Substitutions in a nanobody against a bacterial DUF2695 domain-containing protein

Target sequence: MDEKQRKKELTKEFKQKQREAFEQSLPMERVLFEKLFDYLDIKLEENECDDTNKLTREFLTKNKIENNQAVLSWLSENGGYCDCEILANIEEKFD

Starting nanobody, numbered sequentially along the chain: DVQLQASGGGSVQAGGSLRLSCVASQNISRFRRVGWYRQVPGSQRERVALILGSHIFYAGSVEGRFTISRDNAKNSIYLQMNNLKPEDSAVYYCRARRLRSYWGQGTQVTVSS

All structures and outcomes here are computed, and none has been tested by experiment.

Q: How does the nanobody respond to R33K+L50Y+L52V?

A: The combination is predicted to be neutral and is not kept. In CDR1, K33 preserves arginine's salt bridges to target D41 and E91 but stops packing against target L87. In CDR2, Y50 rests on target A88 as leucine did, while the shorter V52 trades target C84 and L87 for A88. Keeping the charge at position 33 may help explain the tolerance.

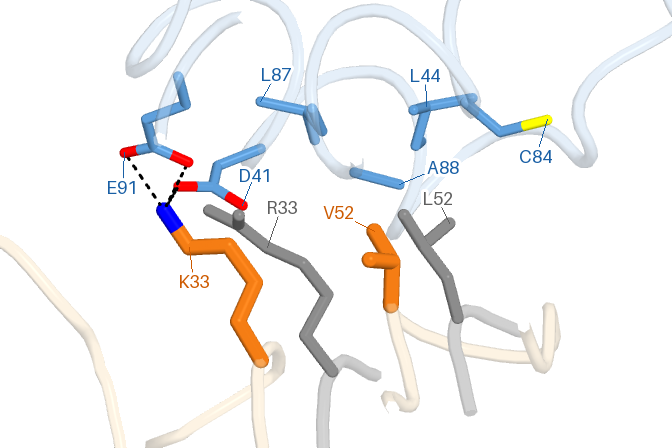
R33K and L52V near target D41, L87, A88 and E91, with old side chains gray, new ones orange and target residues blue. These views use one predicted model apiece and draw its polar contacts as dashes; some don't hold up in repeat predictions, and the text doesn't count them.

Q: What does F31Y+R32Q do in CDR1?

A: This candidate outperforms the start in silico and becomes the parent sequence. Binder position 31 has no lasting target contact with either ring. Q32 still lies against target L44 and E45, but gives up arginine's hydrogen bond to the L44 backbone and salt bridge to target E48. These contacts do not explain the gain, and neither substitution can be credited separately.

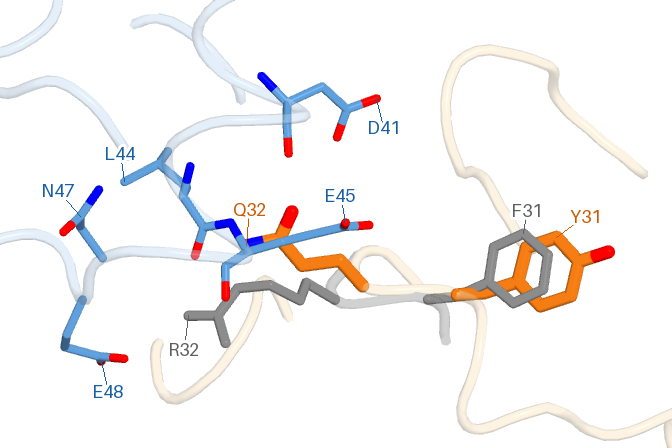
R32Q and F31Y with target D41, L44, E45 and E48.

Q: What happens with R33T alone?

A: It is predicted to weaken binding. Binder R33 forms salt bridges with target D41 and E91 and packs against L87, whereas the short, neutral threonine only grazes D41. Binder R95 and R97 pick up salt bridges to those acids, apparently without making up the loss.

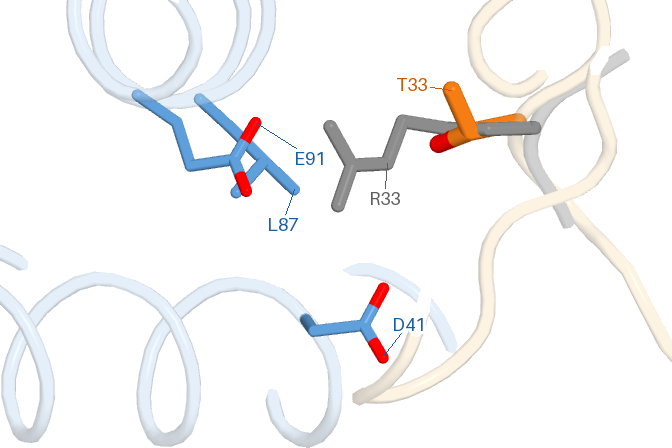
R33T beside target D41, L87 and E91.

Q: How does R33K+R97Q+R98N compare with the parent sequence?

A: It ranks far lower. Binder K33 keeps the salt bridge to target E91 and hydrogen-bonds to the L87 backbone, but loses D41. In CDR3, Q97 replaces a salt bridge to target E91 with a hydrogen bond, and N98 lets go of target E45. Since R33K was tolerated in the first candidate, removing positive charge opposite these helical glutamates is the likelier cause.

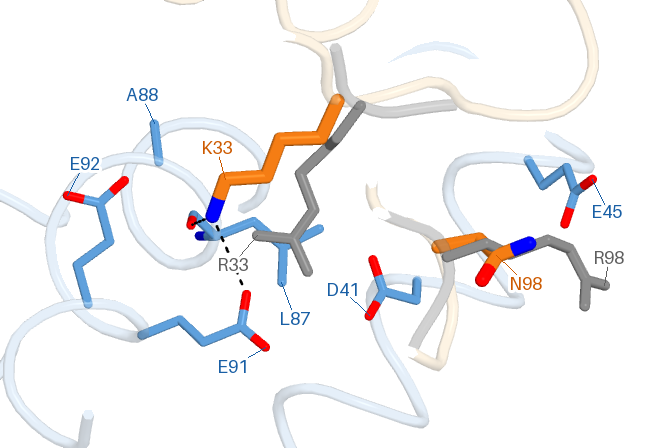
R33K and R98N with target D41, E45, L87 and E91.

Q: What is the effect of Q32F+F57L?

A: The pair is expected to reduce affinity sharply, and no reliable binding mode emerges. In the parent sequence, binder Q32 lies on target L44 and E45, while F57 in CDR2 covers target C84, E85 and A88. Leucine may cover that helical patch less well, but the new ring at position 32 could also be responsible.

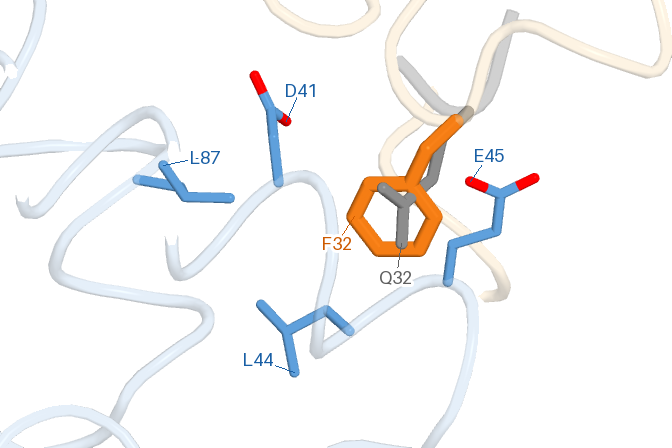
Q32F near target D41, L44, E45 and L87.

Q: How does L52Y+R97K fare?

A: It underperforms by a wide margin in silico, with no trustworthy placement on the target. Binder L52 normally packs against target L87 and A88, where tyrosine may be too bulky. Lysine keeps the charge of binder R97 but lacks the broad guanidinium group available to pair with target E91. Either change could matter.

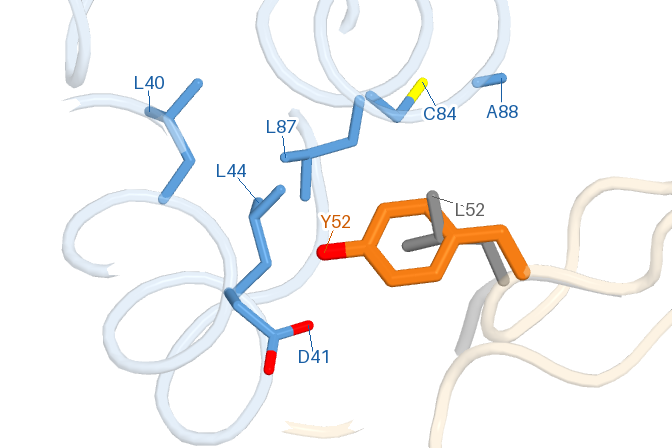
L52Y among target L44, C84, L87 and A88.

Q: What follows from F57L+R95F?

A: The prediction is strongly deleterious, and the position of the binder is uncertain. The candidate removes the binder's F57 ring from target C84, E85 and A88, along with the charge through which R95, in CDR3, pairs with target E92. F57L is again a suspect, though it is not isolated.

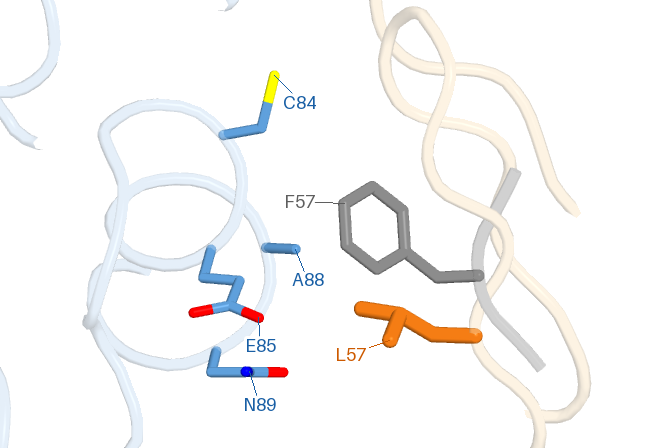
F57L beside target C84, E85, A88 and N89.

Q: Where does L50I+H55R+R97Y rank?

A: It ranks well below the parent sequence. Binder I50 stays on target A88. In CDR2, R55 keeps histidine's packing on target C84 and adds a salt bridge to D51 and a hydrogen bond to the C49 backbone. However, binder Y97 abandons target E91 for D38 and D41, and the framework loses its hydrogen bonds from Y37 to target E92 and from R47 to the target A88 backbone. The losses along this helix plausibly outweigh the gains.

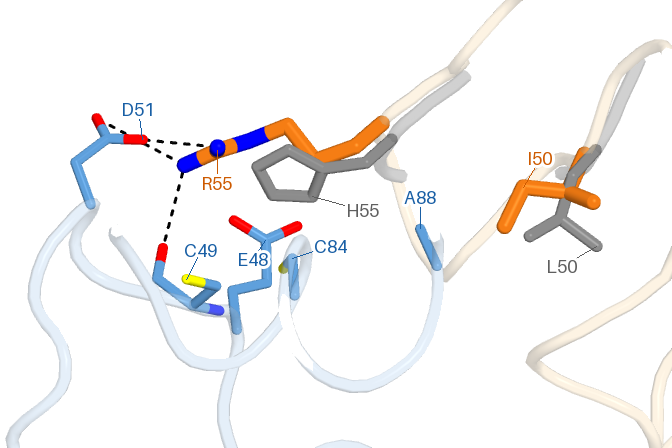
H55R and L50I with target C49, D51, C84 and A88.

Q: What does R33Y+R97N+L99N do?

A: It is predicted to weaken binding greatly and yields no dependable complex. Binder R33 and R97 both pair with target E91 in the parent sequence, so that acid loses its positive partners. Asparagine also replaces the hydrophobic side chain of L99, in CDR3, that lies over target D38 and D41. The individual costs cannot be separated.

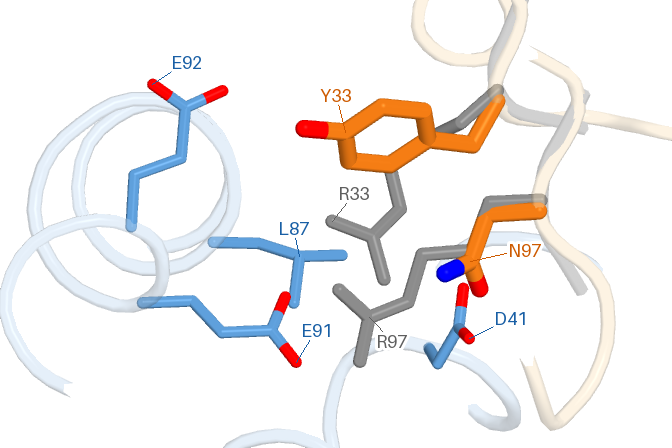
R33Y and R97N, laid onto the parent sequence's pose, near target D41, L87 and E91.

Q: How does CDR2 respond to L52W+S54N+F57L?

A: The candidate performs far worse in silico, and its docking is unresolved. Tryptophan may crowd the site of binder L52 on target L87 and A88, asparagine may disturb the hydrogen bond from S54 to target E48, and position 57 loses its ring. Every candidate with F57L has ranked much lower, though always with other substitutions present.

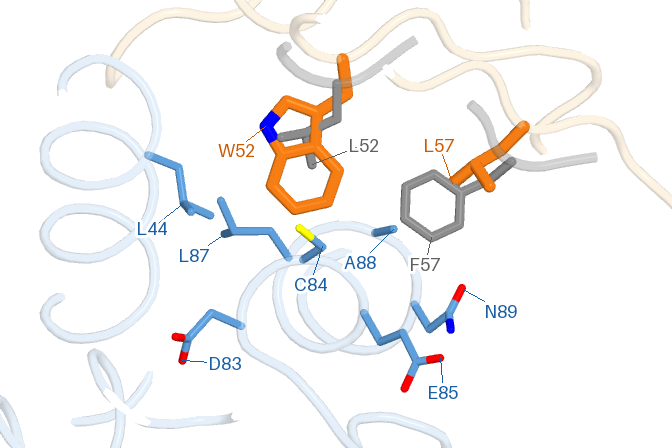
L52W and F57L with target C84, E85, L87 and A88.

Q: What does H55R do by itself?

A: It is expected to enhance affinity and joins the parent sequence. Binder H55 only packs against target C84. Arginine keeps that contact and, being longer and reliably charged, reaches a target loop to form a salt bridge with D51 and a hydrogen bond with the C49 backbone. The poor showing of L50I+H55R+R97Y therefore probably stems from the other substitutions.

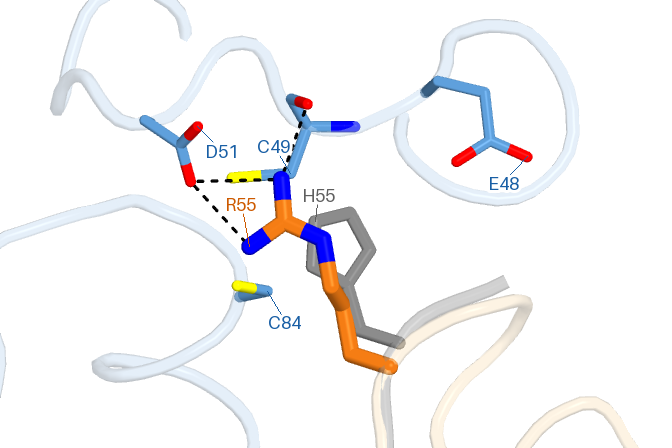
H55R near target E48, C49, D51 and C84.

Q: What is the outcome of R30Y+L52R+R97K?

A: It ranks far lower, and the nanobody binds in a different modelled orientation. Binder R52 leaves leucine's patch on target C84, L87 and A88 for salt bridges with D38, D41 and E91. Binder K97 loses target E91, and Y30 loses a marginal contact with target E45. New salt bridges seem a poor trade for the original arrangement.

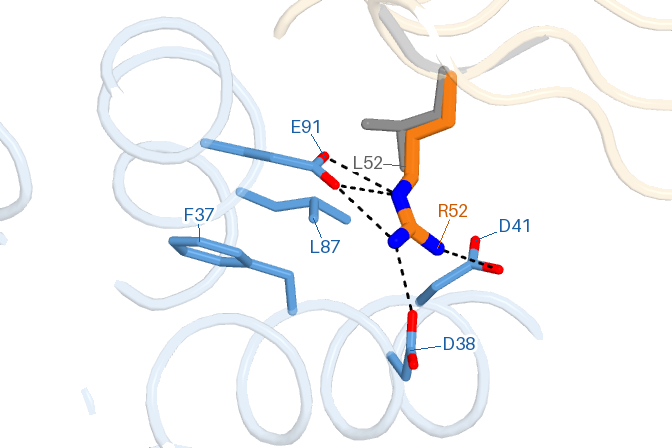
L52R with target D38, D41, L87 and E91, with the old binder laid onto the new pose.

Q: What about I28L+L99F?

A: The pair leaves predicted binding about level and is not kept. Position 28 in CDR1 has no stable target contact before or after. Binder F99 retains leucine's packing on target D38 and D41 and its backbone hydrogen bond to D41, and the larger ring also reaches I42. Elsewhere, binder S54 loses its hydrogen bond to target E48, perhaps offsetting this.

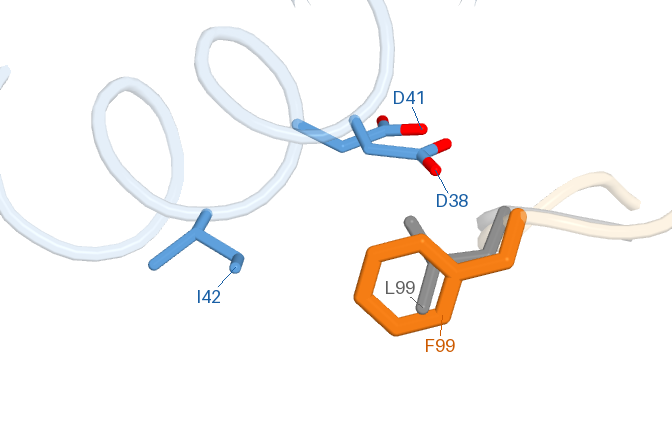
L99F against target D38, D41 and I42.

Q: How does I28L+L99F+R100K compare?

A: It too is predicted to be neutral, so the parent sequence stands. Binder F99 packs on target D38 and I42 but loses D41, and the bond from binder S54 to target E48 is again absent. Neither arginine nor lysine at CDR3 position 100 engages the target steadily, consistent with the swap mattering little.

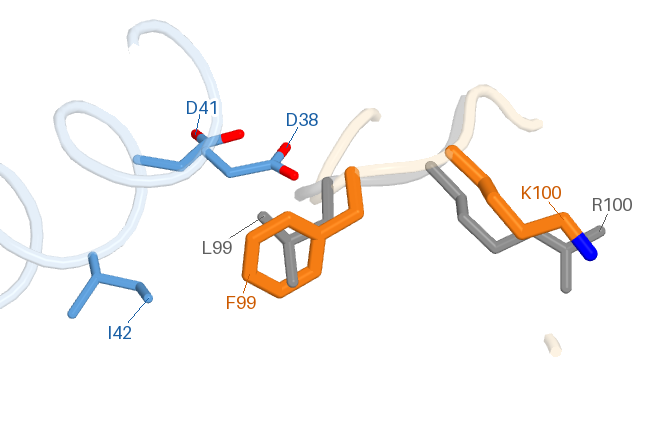
L99F and R100K near target D38, D41 and I42.

Q: What results from Q32R+R95D+R98K?

A: A large drop in affinity is expected. Binder R32 packs on target L44 and E45 but lacks the hydrogen bonds that Q32 now makes to D41. Binder D95 forfeits arginine's salt bridges to target E92 and D95, and its negative charge may be repelled there. Binder K98 loses target E45 and only brushes D38, so even a swap that conserves charge need not conserve the contact.

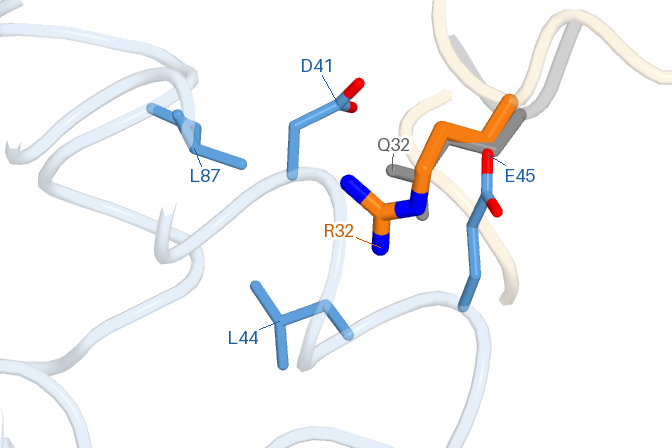
Q32R with target D41, L44, E45 and L87.

Q: How does Q32L+R97Y+L99H perform?

A: It underperforms in silico. Binder L32 packs on target D41, L44 and E45 but cannot make glutamine's side-chain hydrogen bonds. Binder Y97 hydrogen-bonds to target E91 in place of a salt bridge, and H99 scarcely reaches target D38 and D41. Looser contact at several points probably contributes.

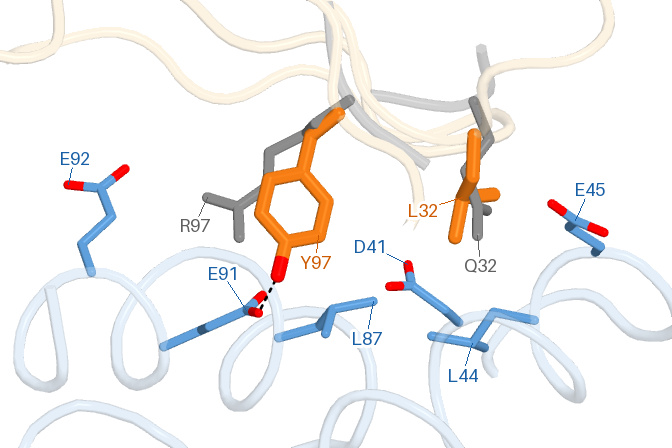
Q32L and R97Y near target D41, L44, E45 and E91.

Q: What is the effect of I28L+L99F+S101G?

A: It is predicted to strengthen binding and becomes the parent sequence. Binder F99 covers target D38, D41 and I42 and keeps the backbone hydrogen bond to D41, while binder R95 loses its salt bridge to target E92. Because I28L+L99F was neutral, S101G appears to make the difference in this background. Neither serine nor glycine contacts the target steadily, so the effect may be indirect, perhaps through the shape of CDR3.

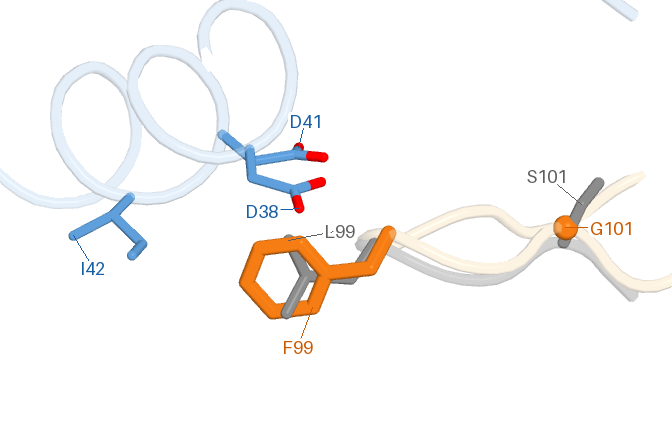
L99F and S101G with target D38, D41 and I42.

Q: What does Q32Y do alone?

A: It is predicted to be deleterious and is not kept. Binder Q32 here packs only on target E45, and tyrosine adds packing on L44 and a hydrogen bond to its backbone. Farther away, binder R97 loses a salt bridge to target D95. That may contribute, but the local contacts do not account for the decline.

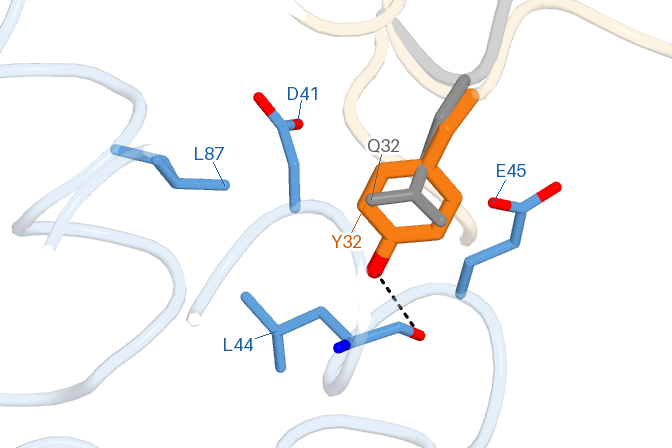
Q32Y beside target D41, L44, E45 and L87.

The best design carries I28L+F31Y+R32Q+H55R+L99F+S101G. It ranks far above the start, and its interface is predicted with confidence.

Final sequence: DVQLQASGGGSVQAGGSLRLSCVASQNLSRYQRVGWYRQVPGSQRERVALILGSRIFYAGSVEGRFTISRDNAKNSIYLQMNNLKPEDSAVYYCRARRFRGYWGQGTQVTVSS

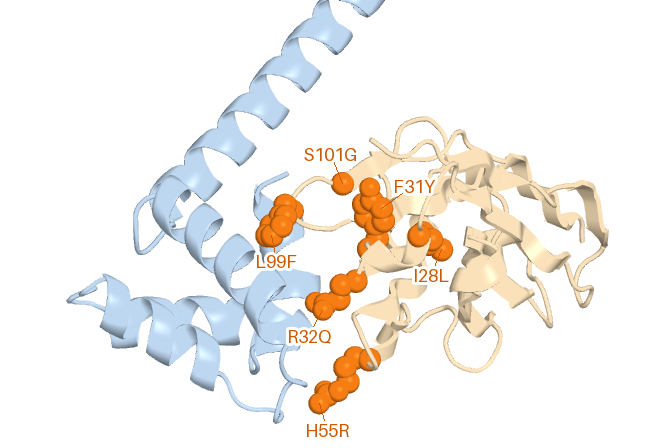
The final complex, with the target pale blue, the binder pale orange and side chains that differ from the start as orange spheres.

For this acidic target, the predictions favor well-placed arginines on the binder: R33 facing target D41 and E91, R55 facing D51, R95 facing D95, R97 facing E91 and D95, and R98 facing E45. Single substitutions support positions 33 and 55, while evidence for the others comes from combinations. Binder L50, L52 and F57 provide hydrophobic packing around target A88, and leucine or phenylalanine suits position 99 over the helix bearing target D38 and D41. Hydrogen bonds from binder Y37 to target E92, R47 to A88 and N89, and S54 to E48 complete the interface. Glutamine is the best-supported choice at binder position 32, and glycine is favored at 101 alongside L28 and F99.

The predictions argue against removing or reversing the charge of the contacting arginines, assuming lysine can replace R97 or R98, placing an aromatic ring at 32, putting a bulky or charged side chain at 52, or shrinking F57 to leucine. Most of these cautions rest on substitutions made together.